# Designing a minibinder for a cyclic nucleotide-binding domain

How does a small helical protein hold on to a surface that mixes opposite charges with aromatic and greasy groups? That is the problem posed by this site on a cyclic nucleotide-binding domain-containing protein, where lysines, arginines and glutamates lie among a tryptophan, a tyrosine and small hydrophobic side chains.

Target sequence: MDAAHLKSISLFAPLADEDLNVIAAFAEEVSVPEGKKLINEGDYAYELMAIEEGTARVERGGEHVADLKAGDFFGEVGVVESERRNASVIATSPMRLIVLTRWEIKRLEKRVPEAIEQLRSAIEQRRPQLESHSG

Starting binder, 85 residues: SLEERAVREIEEYARRELKEVESDDDFTDLVDLLFFKASTPKSYRLQQRLGDAALRVLSTVKSEKLRKRAQRMKAAFDEKMRREQ

Predicted structure:
């Protein structure tokens, strides 16, 4: 995939262009239809998913918790130990997603360790809050 | 065909990445990646072909424990794809 696509995503935008070129070689772009359940509550998931285009909703116990849009991300941080997901994520439009799996993160750590550390820090700072609902 | 090309590509990818595996956990993470890749096409038949191809390459490892682990993860992949079609 193209580094310019990564640059357009706020999670990746702060990374150096040289590092984005390396990450783009590992990342996969995936299209999904509206209604696709991208993460199931209670499942283990090892993928980080960033939204290039489209929208999704976050549900917990059947309740709407948050909406996600282009530029947002969800899923597992590839360097953090696996946890069962406490929420579902469902596409509310056709979507294009940028996906990095735990294996790909491990490979990238050897190639661009400082960039992956920056990515982890940004993900931790941007993790969703549980206290409020917004539409 | 486009399907035959996709099968060849996932096999080549799997062979290349398998050389980078340094631990049992690495192997498990690679298996997970390969079945994720196999899940991305919309066609159930192509998903099955890609999953079979990935398992074929993964089964070349010497460890019987790891081969059986890949087989169990393949069974879970097959069930998930069948359920989602």
């Amino acid at each position: 995939m193209d580094a310019a696509h990564l640059k357009s995503i706020s999670l990746f935008a702060p990374l150096a262009d040289e590092d984005l070129n390396v990450i783009a070689a590992f990342a996969e772009e995936v299209s999904v239809p509206e209604g696709k359940k991208l993460i199931n509550e209670g499942d283990y998931a090892y993928e980080l998913m960033a939204i290039e285009e489209g929208t999704a909703r976050v549900e917990r116990g059947g309740e709407h918790v948050a909406d996600l849009k282009a530029g947002d991300f969800f899923g597992e941080v590839g360097v953090v130990e696996s946890e069962r997901r406490n929420a579902s994520v469902i596409a509310t439009s056709p979507m294009r997603l940028i996906v990095l799996t735990r294996w790909e993160i491990k490979r990238l750590e050897k190639r661009v360790p400082e960039a992956i550390e920056q990515l982890r820090s940004a993900i931790e700072q941007r993790r969703p809050q549980l206290e409020s609902h917004s539409g | 065909s486009l399907e035959e090309r996709a099968v060849r590509e996932i096999e080549e990818y799997a062979r290349r990445e398998l050389k980078e595996v340094e631990s049992d956990d690495d192997f498990t993470d690679l298996v997970d990646l390969l079945f994720f890749k196999a899940s991305t096409p919309k066609s159930y038949r192509l998903q099955q072909r890609l999953g079979d191809a990935a398992l074929r390459v993964l089964s070349t490892v010497k460890s019987e424990k790891l081969r059986k682990r890949a087989q169990r993860m393949k069974a879970a992949f097959d069930e998930k794809m069948r359920r989602e079609q």

The target offers a helical part (Arg102, Trp103, Glu104, Lys106, Arg107, Lys110), a strand surface (Glu28, Val30, Lys36, Glu47, Met49, Val99, Thr101) and a loop bearing Tyr46. The binder meets them mainly with its first two helices and the loop between.

Every structure and binding effect here is a computed estimate, and none has been measured. Each mutant carries one or more swaps in the binder and is compared with the working design, the best one so far.

## 1. E17M

Does E17M weaken the interaction between binder and target?

Prediction: Yes, severely. In the starting design, Glu17 in helix 1 hydrogen-bonds to the target's Trp103 and forms a salt bridge with its Arg107. With methionine, the complex has no reliable modelled arrangement. An uncharged, greasy side chain cannot stand in for a carboxylate, which probably explains the loss.

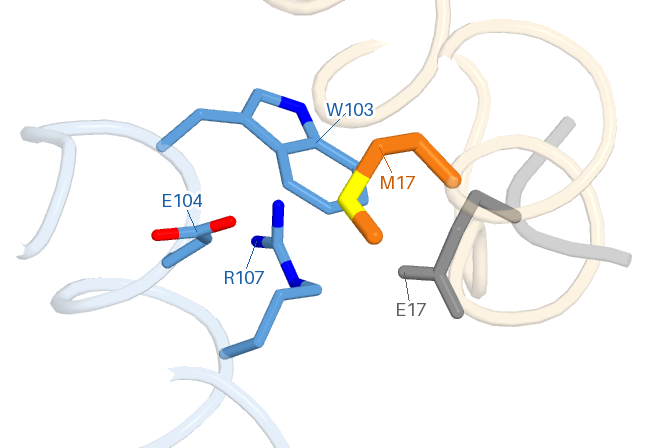
E17M beside the target's Trp103, Glu104 and Arg107, with the old side chain gray, the new one orange and target residues blue. In every panel, a dashed line is a polar contact in that particular model; the discussion ignores those that don't recur across predictions.

## 2. E17Q, V21F and F36L

What are E17Q, V21F and F36L together likely to do to binding?

Prediction: Likely diminish it greatly. The swaps neutralize binder Glu17, enlarge the loop residue Val21 that rests on the target's Trp103, and take the ring from Phe36 in helix 2, which lies against the target's Glu47 and Val99. The mutant cannot be placed with confidence, and no one swap can be blamed.

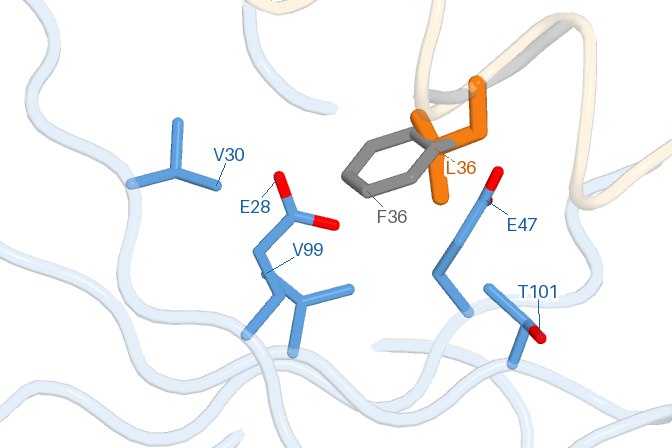
F36L near the target's Val30, Glu47 and Val99, with the mutant laid onto the earlier design's pose.

## 3. Y13H, E17Y and F36Q

Is the mutant with Y13H, E17Y and F36Q a stronger or weaker binder than the working design?

Prediction: Much weaker, with no dependable pose. Binder Tyr13 only grazes the target's Glu104 beforehand, so losing the charge at 17 or the ring at 36 seems the likelier cause, though the effects cannot be separated.

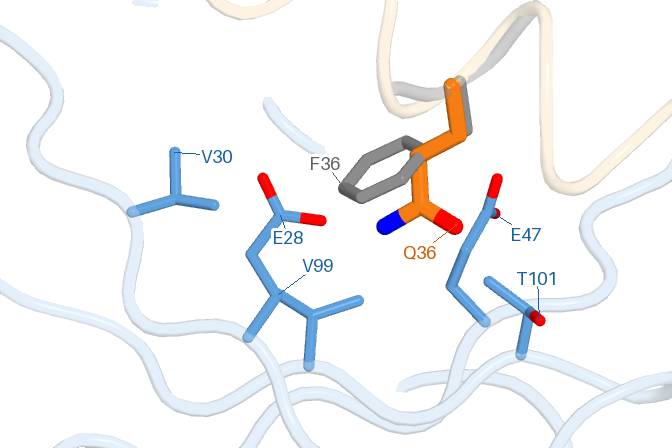
F36Q near the target's Val30, Glu47 and Val99, with the mutant superimposed on the earlier design's pose.

## 4. D32G, R72E and A75E

Do D32G, R72E and A75E make this binder stickier to the target?

Prediction: Yes, stickier. Asp32 in helix 2 touches the target's Tyr46 but sits close to its Glu47, a like charge. Glycine gives up the contact and removes that repulsion. Positions 72 and 75, in helix 4, have no lasting target contact before or after. Charge relief at 32 is a plausible reason, but it is not isolated. All three swaps enter the working design.

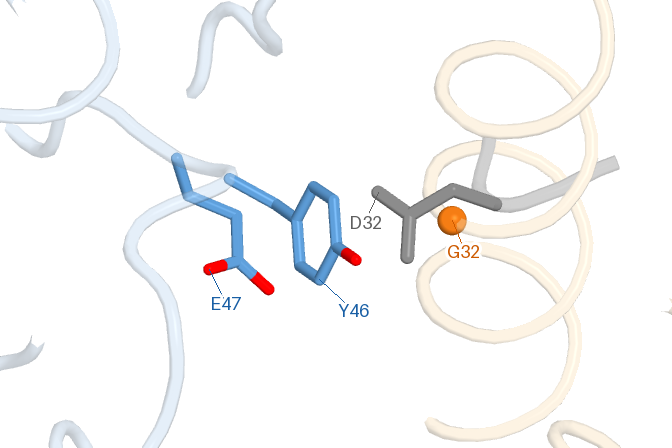
D32G beside the target's Tyr46 and Glu47.

## 5. E17H

How would binding shift if the binder took on E17H?

Prediction: It would likely weaken. His17 lies against the target's Trp103 but loses glutamate's hydrogen bond to it and the salt bridge to Arg107. Binder Glu20 pairs with that arginine instead, while binder Asp26 slips off Trp103. As with methionine, the missing carboxylate appears to matter.

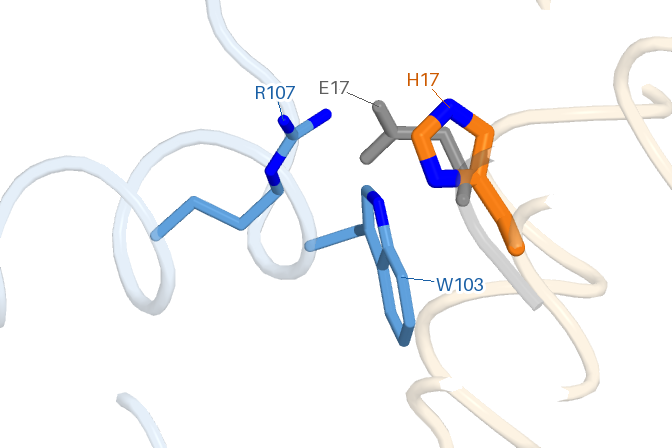
E17H beside the target's Trp103 and Arg107.

## 6. D29W

Does D29W weaken the interaction?

Prediction: Yes, it does. Asp29 in helix 2 touches the target's Arg102 and Trp103 and forms salt bridges with Arg102 and Lys106. Tryptophan keeps the packing and reaches the target's Tyr46, but cannot pair charges. Binder Glu17 also settles against Trp103, and binder Glu20 pairs with the target's Lys110, yet these gains apparently do not replace the aspartate.

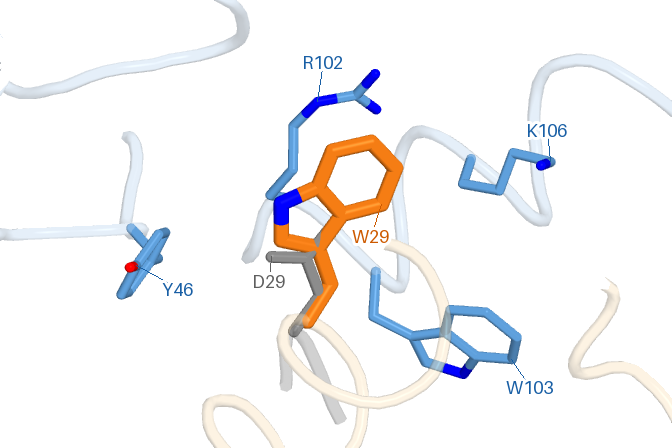
D29W among the target's Tyr46, Arg102, Trp103 and Lys106.

## 7. D29K

What is D29K likely to do to binding?

Prediction: Likely diminish it sharply, leaving no trustworthy pose. Lysine puts a positive charge where aspartate paired with the target's Arg102 and Lys106. Turning attraction into repulsion would explain why it fares worse than neutral tryptophan.

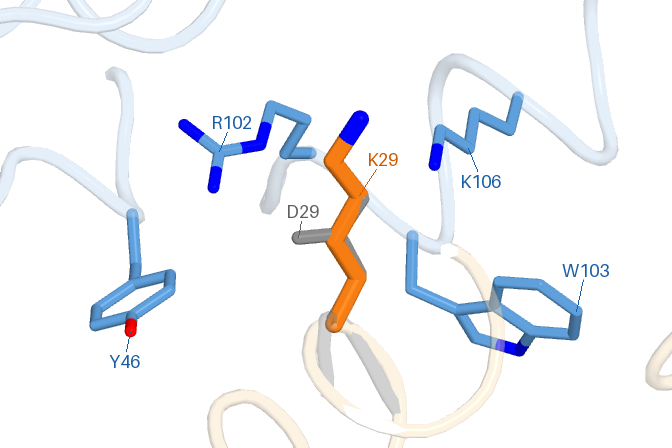
D29K near the target's Arg102, Trp103 and Lys106, with the mutant laid onto the earlier design's pose.

## 8. D26Q, T28F and F36I

Is the mutant with D26Q, T28F and F36I a stronger or weaker binder than the working design?

Prediction: Far weaker, and its placement is uncertain. All three positions lie in helix 2. Beforehand, Asp26 touches the target's Trp103 and pairs with its Lys106, Thr28 just brushes its Tyr46, and Phe36 covers its Glu47, Val99 and Thr101. The lost charge, the added bulk or the lost ring could each contribute.

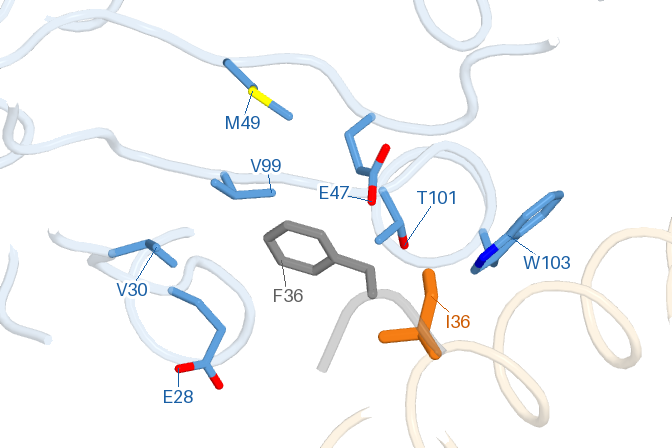
F36I near the target's Val30, Glu47, Met49, Val99 and Thr101.

## 9. G32H

Does G32H make this binder stickier?

Prediction: Yes, stickier. Where glycine has no lasting contact, histidine rests on the target's Tyr46 and hydrogen-bonds to its Glu47. Binder Phe36 also reaches the target's Val30. A polar ring seems to suit this spot, restoring contact without aspartate's negative charge. His32 joins the working design.

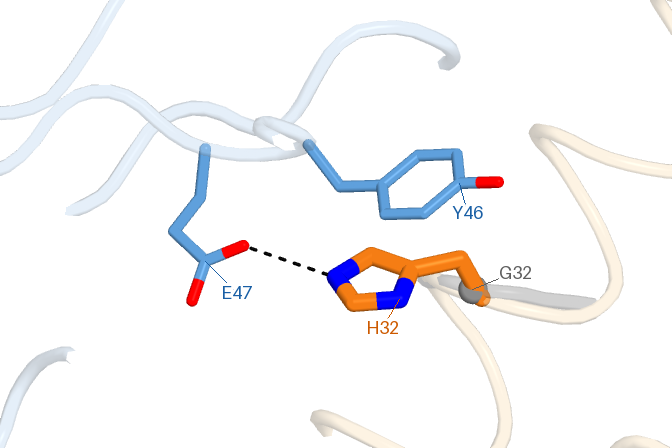
G32H beside the target's Tyr46 and Glu47.

## 10. L33A

How would binding shift if the binder took on L33A?

Prediction: It would probably strengthen. Leu33 in helix 2 presses on the target's Thr101, Trp103 and Glu104, and alanine keeps Thr101 and Trp103. Elsewhere, binder Tyr13 gains a hydrogen bond to Glu104, Glu17 settles against Trp103, and Phe36 reaches the target's Met49. The smaller side chain may let its neighbors seat more closely. Ala33 is carried forward.

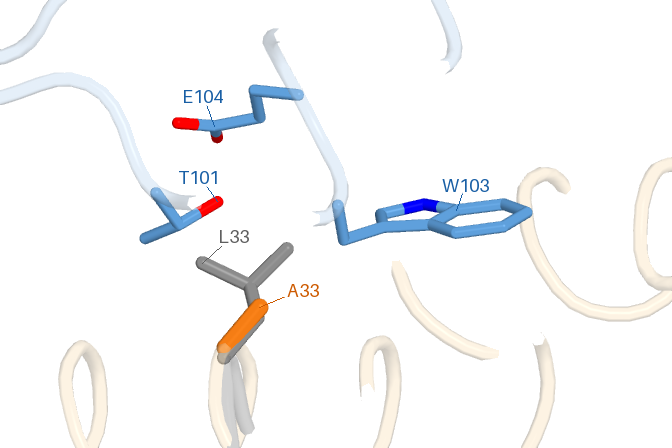
L33A beside the target's Thr101, Trp103 and Glu104.

## 11. E84L

Does E84L weaken the interaction?

Prediction: No, it is essentially unaffected. Glu84, at the end of helix 4, loses its salt bridge to the target's Lys36, and leucine finds no steady partner. Binder Phe36 also leaves the target's Val30. A charge pair so near the chain's end may simply contribute little. The working design keeps Glu84.

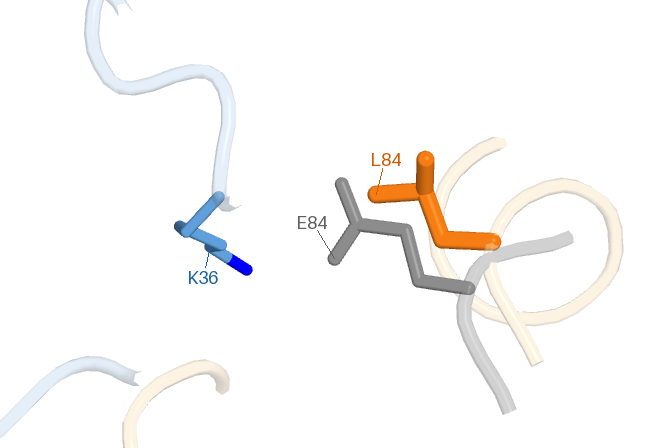
E84L beside the target's Lys36.

## 12. L30I

What is L30I likely to do to binding?

Prediction: Likely nothing. Either side chain at this helix 2 position rests on the target's Trp103, as suits two greasy isomers. Binder Val21 loses touch with Trp103, and binder Phe36 with the target's Val30, at no evident cost. The binder keeps Leu30.

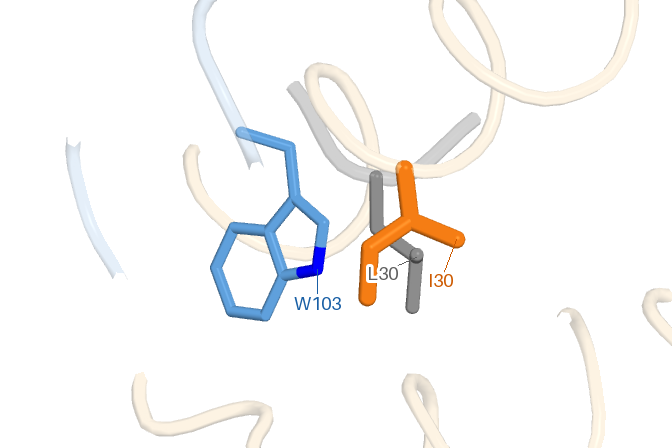
L30I against the target's Trp103.

## 13. H32R

Is the H32R mutant a stronger or weaker binder than the working design?

Prediction: Neither, about on par. By now binder His32 rests on the target's Tyr46 without a steady hydrogen bond to Glu47. Arginine keeps the Tyr46 contact but approaches the target's positive Arg102, and binder Phe36 leaves the target's Val30. Its flat, polar end may be an adequate substitute for the ring. His32 stays.

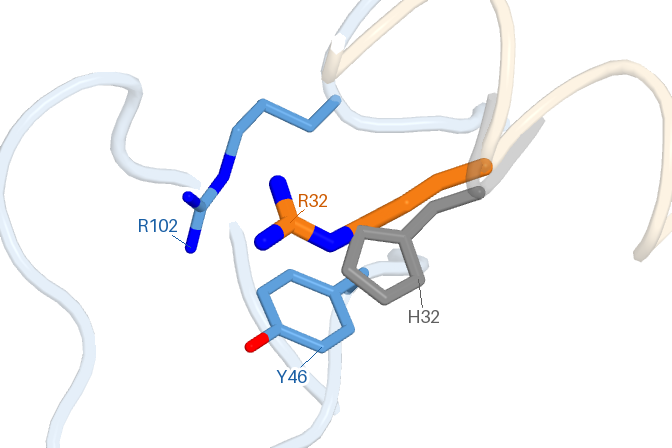
H32R beside the target's Tyr46 and Arg102.

## 14. H32F

Does H32F make this binder stickier?

Prediction: No, less sticky. Phenylalanine keeps the contact with the target's Tyr46 and also presses on its Glu47, while binder Phe36 picks up the target's Thr101. The extra contacts do not explain the decline. Possibly a nonpolar ring shields the Glu47 carboxylate from water without offering a hydrogen bond in return.

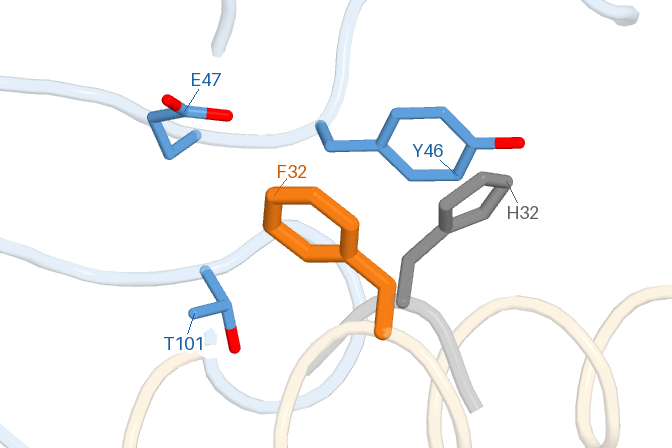
H32F near the target's Tyr46, Glu47 and Thr101.

## 15. E22S, D29S and K37R

How would binding shift with E22S, D29S and K37R?

Prediction: It would likely weaken. Ser22, in the binder's loop, loses the salt bridge to the target's Lys110. Ser29 still touches the target's Trp103 but gives up Arg102 and Lys106. Arg37 preserves lysine's pairing with the target's Glu28 and Glu104. The lost acids are the likely cause, in keeping with the other swaps at 29, though their shares are unknown.

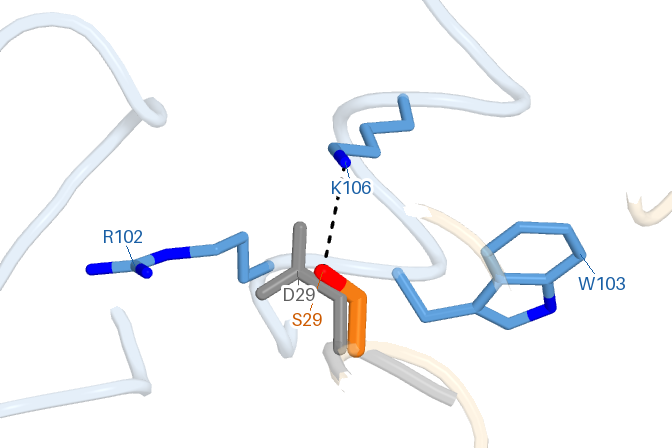
D29S beside the target's Arg102, Trp103 and Lys106.

## 16. E20P, L30I and H32F

Do E20P, L30I and H32F weaken the interaction?

Prediction: Yes, greatly. Pro20 loses glutamate's packing on the target's Trp103 and Arg107, while Ile30 and Phe32 make the same contacts as they do alone. Binder Tyr13, Val21 and Glu22 lose their partners, and binder Arg16 comes near the like-charged Arg107. Since L30I alone is neutral and H32F costs less than this, proline probably adds harm by distorting the end of helix 1.

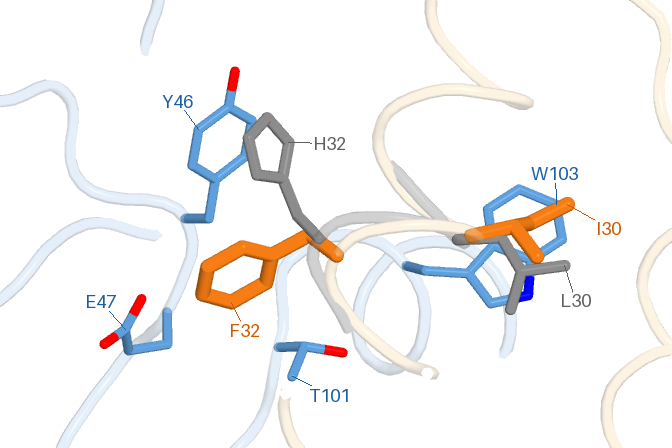
H32F and L30I near the target's Tyr46, Glu47, Thr101 and Trp103.

## 17. H32N, F36Y and T40I

What are H32N, F36Y and T40I likely to do to binding?

Prediction: Likely very little. Asn32 stays on the target's Tyr46. Tyr36 keeps the target's Glu47, Met49 and Val99 but not its Val30, which Ile40 touches just as threonine does. A polar residue at 32 and an aromatic one at 36 seem tolerated, although opposing effects could cancel. None of these swaps is kept.

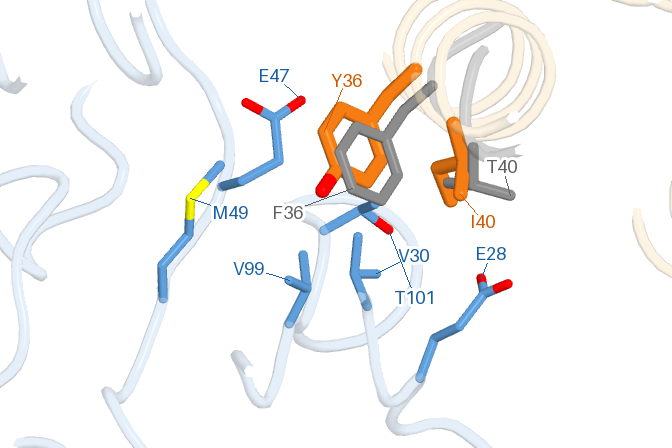
F36Y and T40I near the target's Val30, Glu47, Met49 and Val99.

## 18. E22W, A33Q and F36R

Is the mutant with E22W, A33Q and F36R a stronger or weaker binder than the working design?

Prediction: Much weaker. Trp22 loses the salt bridge to the target's Lys110. Gln33 adds hydrogen bonds to the target's Thr101 and Glu104, but binder Tyr13 loses its own bond to Glu104. Arg36 pairs with the target's Glu47 and still touches Val99 while leaving Val30 and Met49, and binder Thr40 leaves Val30 too. The new polar contacts apparently cannot offset the combined losses.

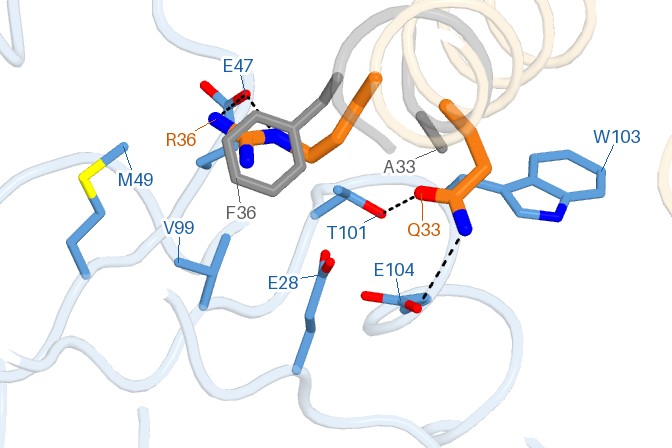
F36R and A33Q near the target's Glu47, Met49, Val99, Thr101 and Glu104.

## 19. F36K

Does F36K make this binder stickier?

Prediction: No, far less sticky. Lysine forms a salt bridge with the target's Glu47 but abandons its Val30, Met49 and Val99. This lone swap suggests that covering the greasy patch is worth much more than pairing with the charge beside it.

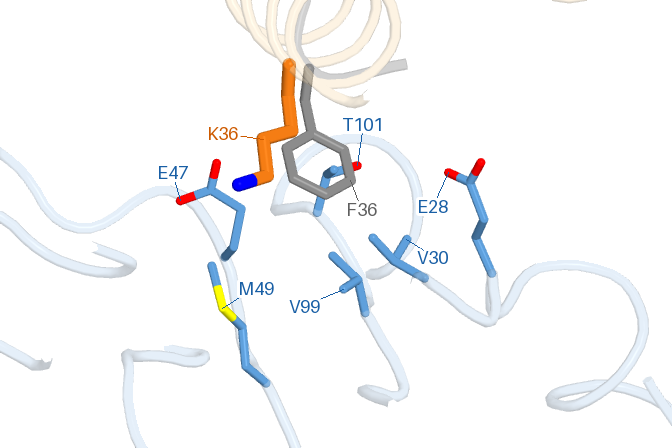
F36K near the target's Val30, Glu47, Met49 and Val99.

## What this target wants

The best design is mutant 10, which differs from the start by D32H, L33A, R72E and A75E. It is predicted to bind far better, with a confidently modelled interface.

Final sequence: SLEERAVREIEEYARRELKEVESDDDFTDLVHALFFKASTPKSYRLQQRLGDAALRVLSTVKSEKLRKRAQEMKEAFDEKMRREQ

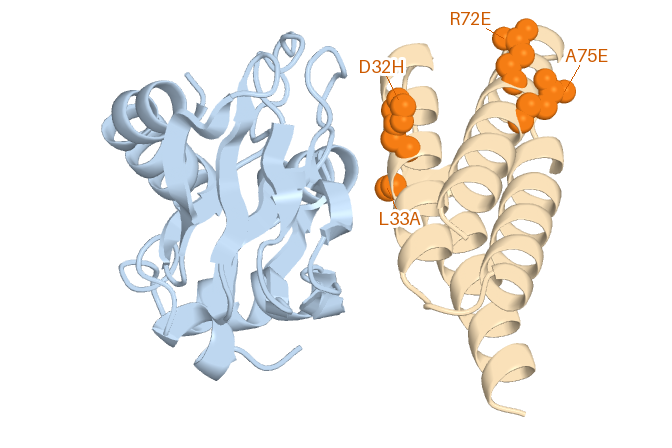
The final complex, with the target pale blue, the binder pale orange and side chains that differ from the start as orange spheres.

The predictions favor a binder that surrounds the target's Trp103 and meets the neighboring positive charges with acids. Binder Glu17, facing Trp103 and Arg107, and Asp29, facing Arg102 and Lys106, have the clearest support. Binder Glu20, Val21, Asp26 and Leu30 complete the enclosure, and Glu22 pairs with the target's Lys110. Isoleucine serves equally at 30.

Further along helix 2, the predictions favor a polar, non-acidic residue such as histidine at 32, against the target's Tyr46, and a small one at 33. Position 36 does best with an aromatic ring over the target's Val30, Met49 and Val99. Position 37 keeps a positive charge beside the target's Glu28 and Glu104 in the final design, while the salt bridge from binder Glu84 appears dispensable.

The changes to avoid, on these predictions, are removing the acid at 17 or 29, putting a positive charge at 29 or 36, phenylalanine at 32 and probably proline at 20. An added contact is a poor guide when it displaces a better-matched one.